# Changing a minibinder against 7,8-dihydroneopterin aldolase

The target was 7,8-dihydroneopterin aldolase from Bacteroidales.

Target sequence: MKSFIHIDDIRLHACHGVLPQEQLTGNDYIINVRVGYDISRAMYTDDVADTLNYAEVYNIIKEEMNVPSKLIEHVAGRITDHLMASYADITSITLRITKLNPPMGADCNGAGVEITVTRGDA

Starting binder sequence: QEARRRFRTLKRQLREIKRLAREGKMEAFIELALEAIAVYARLINGEGAPRYVAREAREIYRFIRKLLEQ

Modelled complex:
Amino acid sequence: MKSFIHIDDIRLHACHGVLPQEQLTGNDYIINVRVGYDISRAMYTDDVADTLNYAEVYNIIKEEMNVPSKLIEHVAGRITDHLMASYADITSITLRITKLNPPMGADCNGAGVEITVTRGDA
Amino acid sequence: QEARRRFRTLKRQLREIKRLAREGKMEAFIELALEAIAVYARLINGEGAPRYVAREAREIYRFIRKLLEQ
């Protein structure tokens, strides 16, 4: 069985970017995360200790989003590294970070990055 | 109640920002606009704002951001 824990449409404000206005006034972001984690034990025990606490995952994402980077690619790296280091039983992470109303001259709702990392890929 | 307090602060700041912009007091306007954006960020990134508070705060933020771009 494959199983995942996910958090959908996290909304945060942060100051990532290379443009001075991005660093000074920031942007709104939407973050989506999908974490590969074996929940089969929790399916039978009904014990919170047998699964991954998505509130803790959220807090790690929020913490890393509060540290500005020039590139959201760099933020994505920090988030996935932090999660992988904190939880040995995570098998994979799919993370999508979208900057809303980006200052790029395009008529779009957002632009961003999506990465998938798997434990053991070196 | 922290989110509602920040929202009340943001609304008061918006009124003063509009006044400063109309009066042409650009240095004071910019300073207060940046302070308001910081209040907005704490509101949005903080715990548990009611949805209507978060929605209205985002509209205020977008308006202030537009004024700064002029």

Nothing was measured in the laboratory: all structures and effects on binding were predicted by a model.

## The helices facing target His13 and Asn27

The first candidate changed binder Ala41 to Tyr, Arg58 to Gln and Glu69 to Gln. The predicted verdict was greatly reduced binding, and the starting design remained the parent sequence. Ala41, on helix 2, had rested against target His13, while on helix 3 Arg58 lay near target Arg11 and Glu69 grazed target Gln21. The candidate could not be placed reliably. Tyrosine may have been too bulky for alanine's space, although its effect was not isolated.

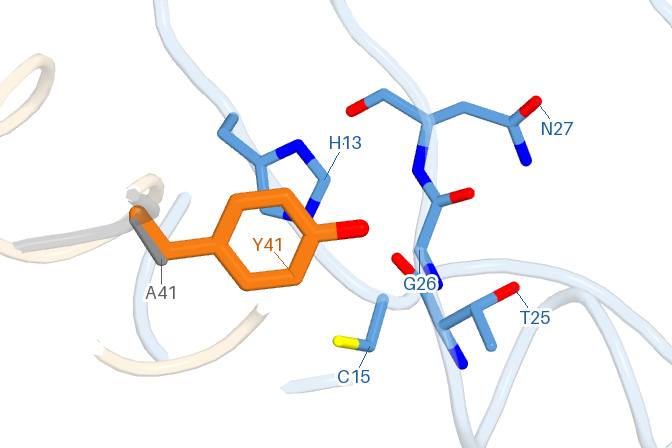
Binder Ala41 to Tyr, overlaid on the parent's pose, with the old side chain gray, the new one orange and target residues including His13 and Cys15 blue. Only one of the repeated predictions is pictured each time, with dashes for its possible hydrogen bonds; the text follows the consensus of the predictions, so the two can differ.

Next came Phe29 to Met, Tyr52 to Glu and Tyr61 to Phe. The computed binding outlook was positive, and this became the parent sequence. Binder positions 29 and 52 made no lasting contact before or after. Phe61, on helix 3, kept the ring against target His13 and Asp28 but gave up tyrosine's hydrogen bond to the target's Gly26 backbone, suggesting that bond was dispensable.

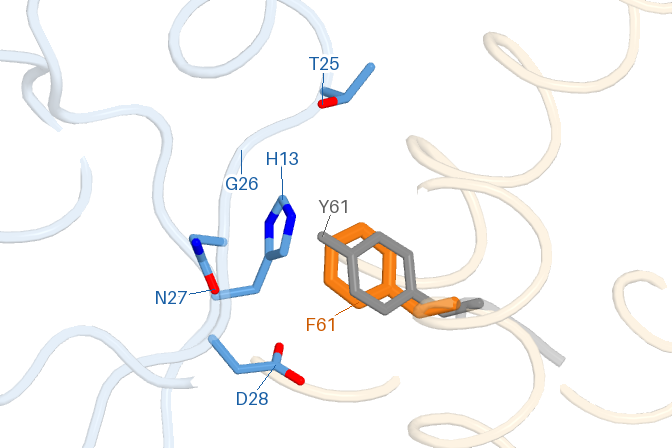
Binder Tyr61 to Phe beside target His13, Gly26 and Asp28.

After Arg55 to Glu and Arg65 to Gln, both on helix 3, predicted affinity was higher, and both were carried forward. Position 55 had no stable contact either way. Gln65 preserved a hydrogen bond to target Asn27 but lost arginine's bond to the backbone of target Asn101, against which binder Arg62 now settled. Either that rearrangement or the reduced positive charge could have helped.

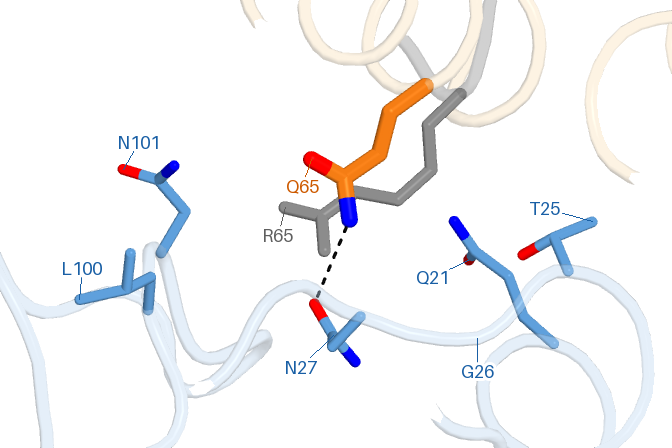
Binder Arg65 to Gln near target Asn27 and Asn101.

When Tyr40 to Gln and Asn45 to Ala were introduced into helix 2, modelled binding declined sharply, and neither was kept. Tyr40 had lain against target His13 and Asp28, hydrogen bonding to the latter. Asn45 had bonded to the target's His13 backbone and, through its own backbone, to target Lys62. No convincing complex emerged, plausibly because the ring, the asparagine amide or both had anchored the helix.

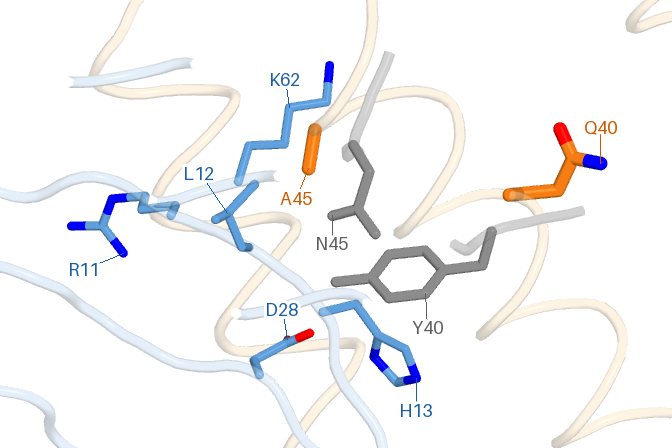
Binder Tyr40 to Gln and Asn45 to Ala, overlaid on the parent's pose near target His13, Asp28 and Lys62.

## Around target Leu24, Lys62 and Gly26

The computed verdict on Leu34 to Ile with Glu47 to Asp was improved binding, and both joined the parent sequence. Ile34, on helix 2, retained the hydrophobic contact with target Leu24. In the binder's loop, Glu47 had lacked a steady partner, whereas Asp47 formed a salt bridge with target Lys62. The shorter acid may have held its charge in a better place, though Ile34 could also have contributed.

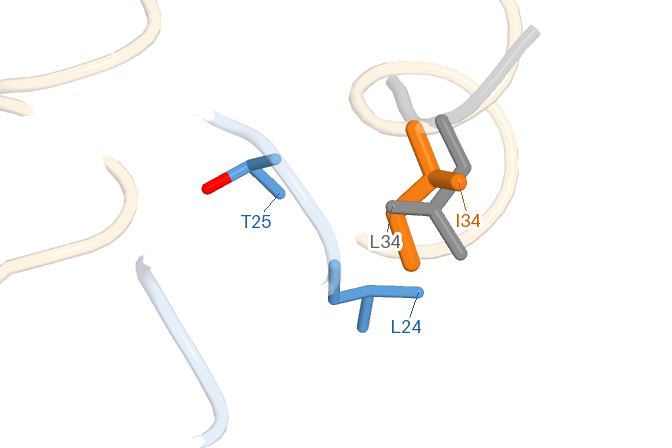
Binder Leu34 to Ile beside target Leu24 and Thr25.

For Phe61 to Tyr with Glu69 to Ala, the predicted outlook was negative, so the parent sequence stood. Tyr61 kept the ring contacts and added hydrogen bonds to target His13 and the target backbone from Thr25 to Asn27. Binder Asn45 and Gln65 also gained contacts, while position 69 remained without a partner. These contacts did not explain the decline. In general, a buried polar group must give up its bonds to water, so extra hydrogen bonds need not pay off.

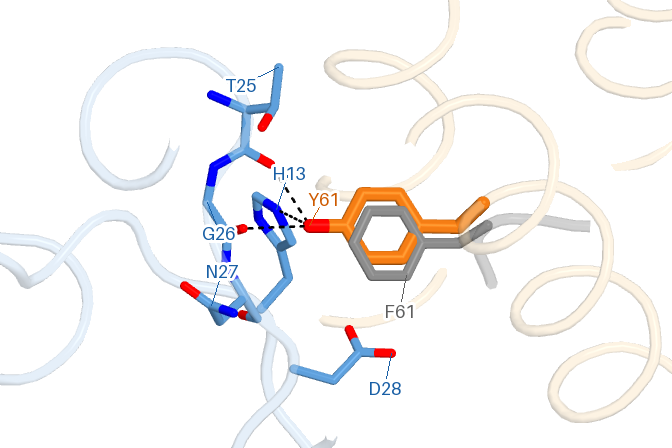
Binder Phe61 to Tyr with target His13 and Thr25 through Asp28.

After Gln65 to Arg and Glu69 to Ala, expected affinity was lower, and the candidate was dropped. Arg65 kept the bond to target Asn27 and regained the one to the target's Asn101 backbone, while Ala69 made no lasting contact. Again, added bonding brought no benefit. Because this candidate and the previous one shared Ala69, that change could have contributed to both declines.

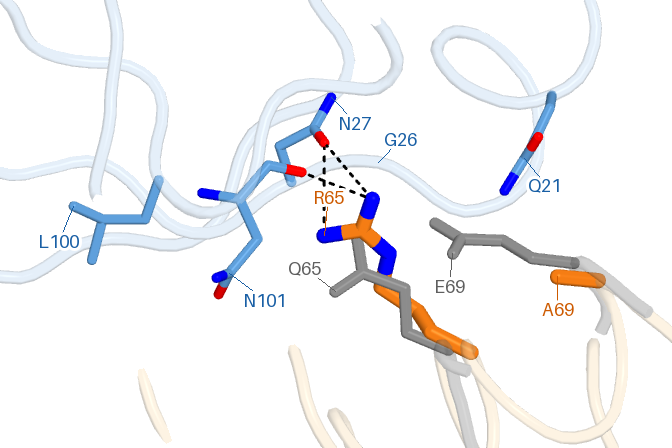
Binder Gln65 to Arg and Glu69 to Ala near target Gln21, Asn27 and Asn101.

When Ile37 to Met and Phe61 to Tyr were introduced, predicted binding fell steeply, and both were discarded. Met37, on helix 2, still met target Thr25, and Tyr61 added a bond to the target's Gly26 backbone, but binder Ile34 lost contact with target Leu24. Replacing a branched side chain with a longer, flexible one may have unsettled the neighbouring packing.

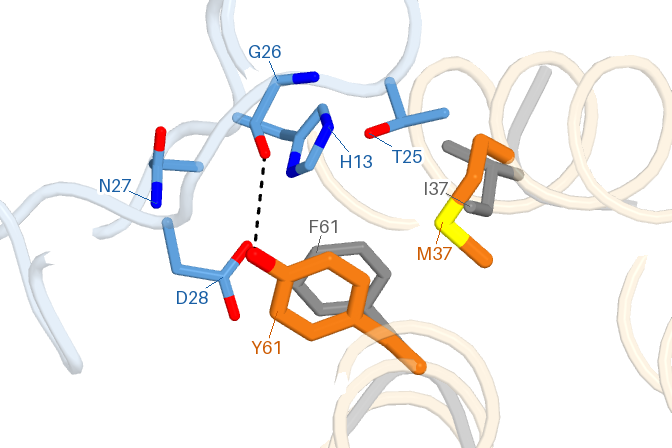
Binder Ile37 to Met and Phe61 to Tyr near target His13, Thr25 and Gly26.

## Helix 3 beside target Arg11 and Asn101

The modelled verdict on Arg58 to Gln with Arg62 to His was much weaker binding, leaving the parent sequence in place. Arg58 had pressed against target Arg11 despite their like charges, whereas Gln58 only brushed target Arg11 and Asp28. His62 packed and hydrogen bonded with target Asn101, which Arg62 by now only skimmed. Lost packing at position 58 may have outweighed any relief from repulsion.

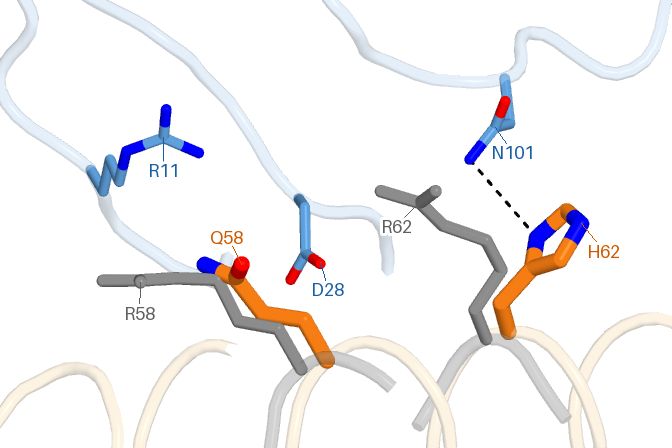
Binder Arg58 to Gln and Arg62 to His with target Arg11, Asp28 and Asn101.

Arg62 to Lys with Leu68 to Val had a strongly negative predicted outlook and was set aside. Before and after, position 62 scarcely reached target Asn101 and position 68 scarcely reached target Thr25. Binder Gln65 even gained a bond to the target's Gly26 backbone. The contacts left this result unexplained, although valine generally suits helices less well than leucine.

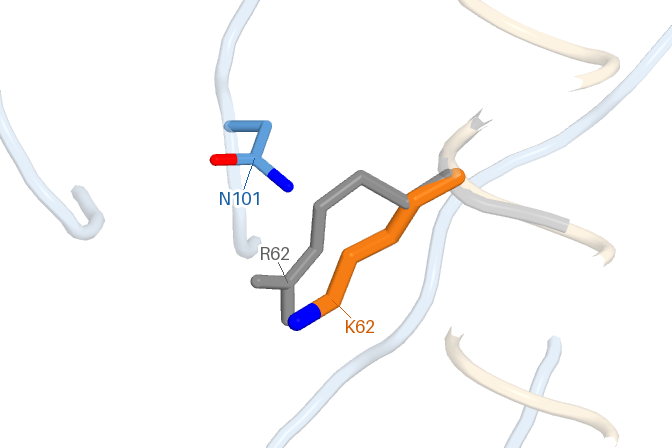
Binder Arg62 to Lys beside target Asn101.

## The target's Leu12–His13 strand and the binder's loop

After Asn45 to Glu and Gln65 to Val, computed affinity was far lower, and neither change survived. The model found no dependable binding arrangement. Unlike asparagine, charged glutamate cannot donate a side-chain hydrogen bond, which may have mattered at the target's His13 backbone. Valine, meanwhile, could not replace glutamine's bond to target Asn27.

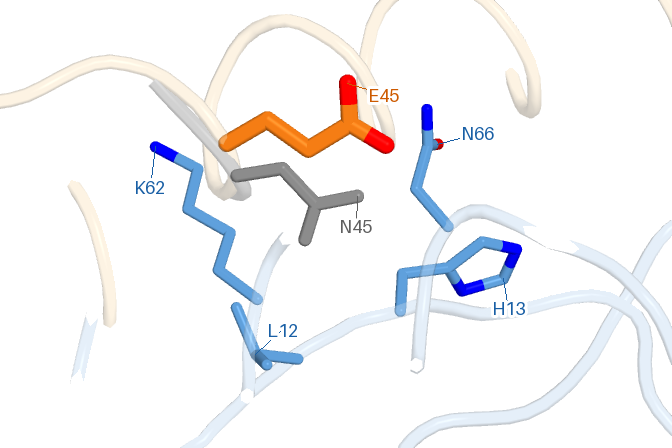
Binder Asn45 to Glu, overlaid on the parent's pose near target His13 and Lys62.

When Ile44 to Thr, Phe61 to Ile and Glu69 to Pro were made together, modelled binding dropped heavily, and the parent sequence was retained. Ile44, on helix 2, had contacted target Leu12, and Phe61 had covered target His13 and Asp28. The binder's placement became uncertain. Lost hydrophobic packing was one possible cause, and proline could have distorted helix 3 even from a position without steady target contact.

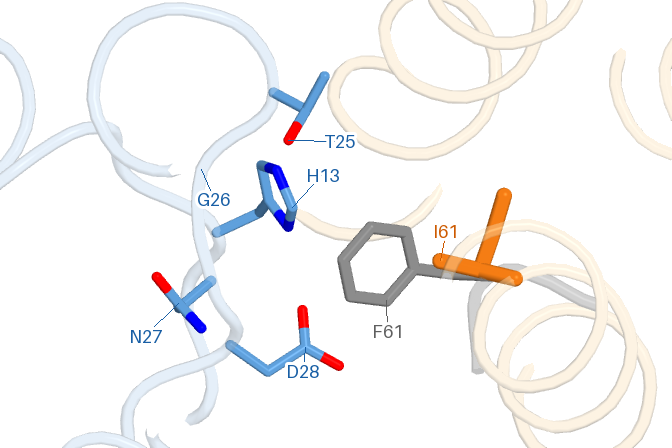
Binder Phe61 to Ile near target His13 and Asp28.

The predicted verdict on Gly46 to Asp, Arg62 to Gln and Glu69 to Leu was reduced binding, so none was adopted. In the loop, Asp46 formed a salt bridge with target Lys62, which glycine had only grazed, but binder Asp47 lost its own. Gln62 remained marginal at target Asn101, and Leu69 gained contact with target Gln21. The bridge had merely moved, perhaps at the cost of a loop shape that glycine allowed.

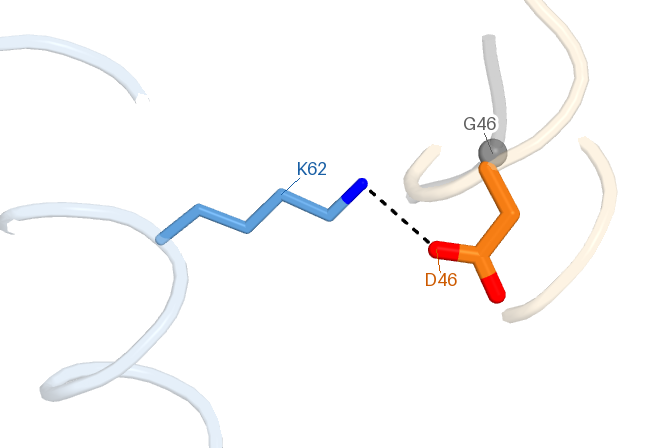
Binder Gly46 to Asp beside target Lys62.

For Ile37 to Gln with Ile44 to Glu, the computed outlook was very poor, and the pair was rejected. The isoleucines had fitted against target Thr25 and Leu12, respectively, and without them no trustworthy complex formed. Polar side chains are costly to remove from water and probably suited these patches badly.

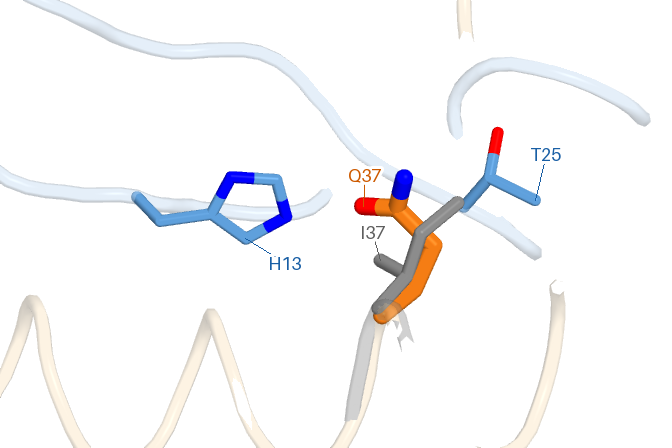
Binder Ile37 to Gln, overlaid on the parent's pose with target His13 and Thr25.

After Ala41 to Ile and Ile44 to Val, predicted affinity was much lower, and the parent sequence stayed. Ile41 still met target His13, as binder Asn45 now also did through packing. However, Val44 lost target Leu12 and only brushed His13, and binder Ile34 lost target Leu24. Extra bulk at 41, shorter reach at 44 or both may have shifted the helix.

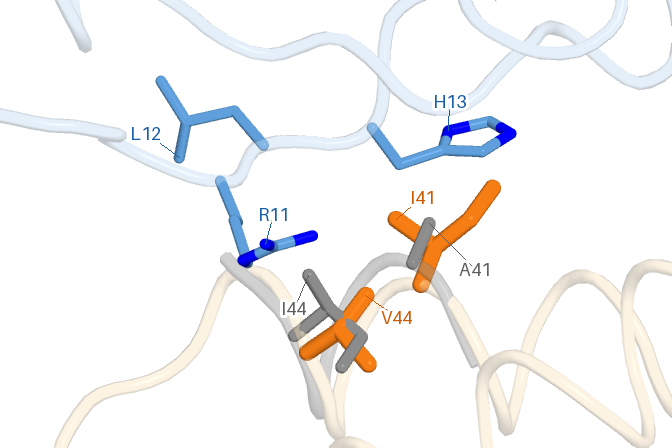
Binder Ala41 to Ile and Ile44 to Val with target Arg11, Leu12 and His13.

When Asn45 to Leu and Arg58 to Trp were introduced, expected binding declined greatly, and neither was retained. The binder had no well-defined position. Leucine resembles asparagine in size but lacks an amide to bond with the target's His13 backbone, and tryptophan may have crowded target Arg11.

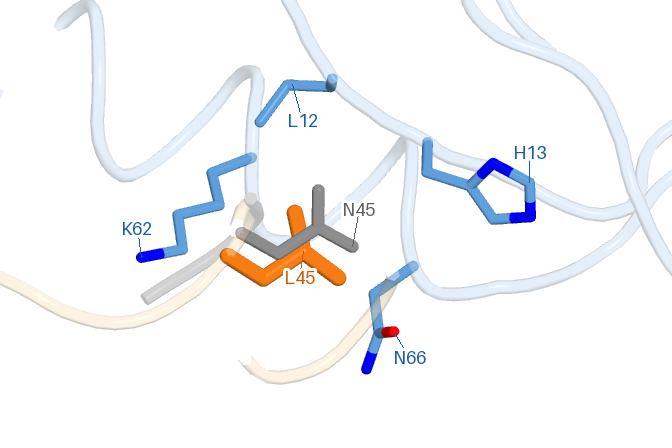
Binder Asn45 to Leu, overlaid on the parent's pose near target Leu12, His13 and Lys62.

The computed verdict on Asn45 to Gln with Phe61 to Tyr was severely reduced binding, and the candidate was dropped. It could not be positioned with confidence. Earlier designs had accommodated Tyr61 against target His13 and Asp28, so suspicion fell more on Gln45, whose extra carbon may have carried the amide past its backbone partner.

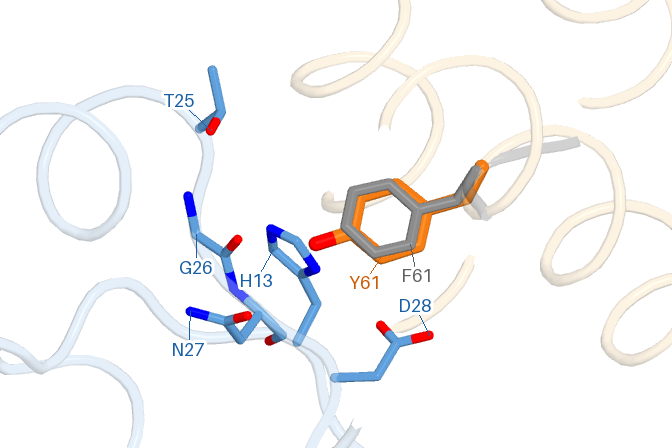
Binder Phe61 to Tyr, overlaid on the parent's pose near target His13, Gly26 and Asp28.

Asn45 to Ser with Arg62 to Asp had a sharply negative modelled outlook and was not carried forward. No reliable complex appeared. Serine may have been too short to reach the target's His13 backbone, though the charge reversal near target Asn101 could also have mattered.

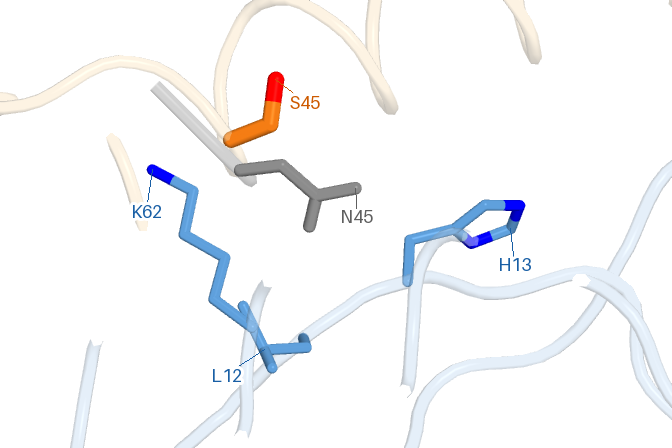
Binder Asn45 to Ser, overlaid on the parent's pose with target Leu12, His13 and Lys62.

## The whole interface

The best design was the fifth candidate, carrying Met29, Ile34, Asp47, Glu52, Glu55, Phe61 and Gln65. Its interface was modelled with confidence, and its predicted binding was far better than the starting design's.

Final binder sequence: QEARRRFRTLKRQLREIKRLAREGKMEAMIELAIEAIAVYARLINGDGAPREVAEEAREIFRFIQKLLEQ

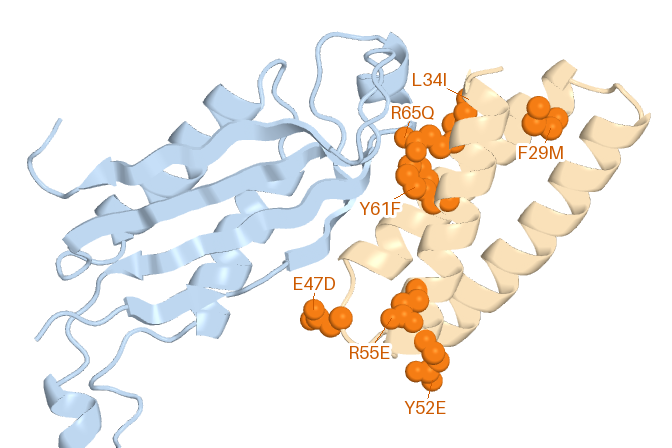
The final complex, with the target pale blue, the binder pale orange and side chains that differ from the start as orange spheres.

Since changes always came in groups, preferences at single positions remained inferences. On binder helix 2, the predictions favored branched hydrophobic side chains, with Ile34, Ile37 and Ile44 meeting target Leu24, Thr25 and Leu12. Around target His13 and Asp28, they favored the binder's aromatic Tyr40 and Phe61 beside a small Ala41, with Asn45 bonding to the target backbone. They also favored a short acid at binder position 47 for target Lys62, a neutral amide at 65 for target Asn27, and keeping binder Arg58 and Arg62.

The predictions disfavored every candidate that replaced binder Asn45, enlarged Ala41, put polar residues at 37 or 44, or restored tyrosine at 61. Preserving the close fit around target His13 appeared to matter more than adding hydrogen bonds.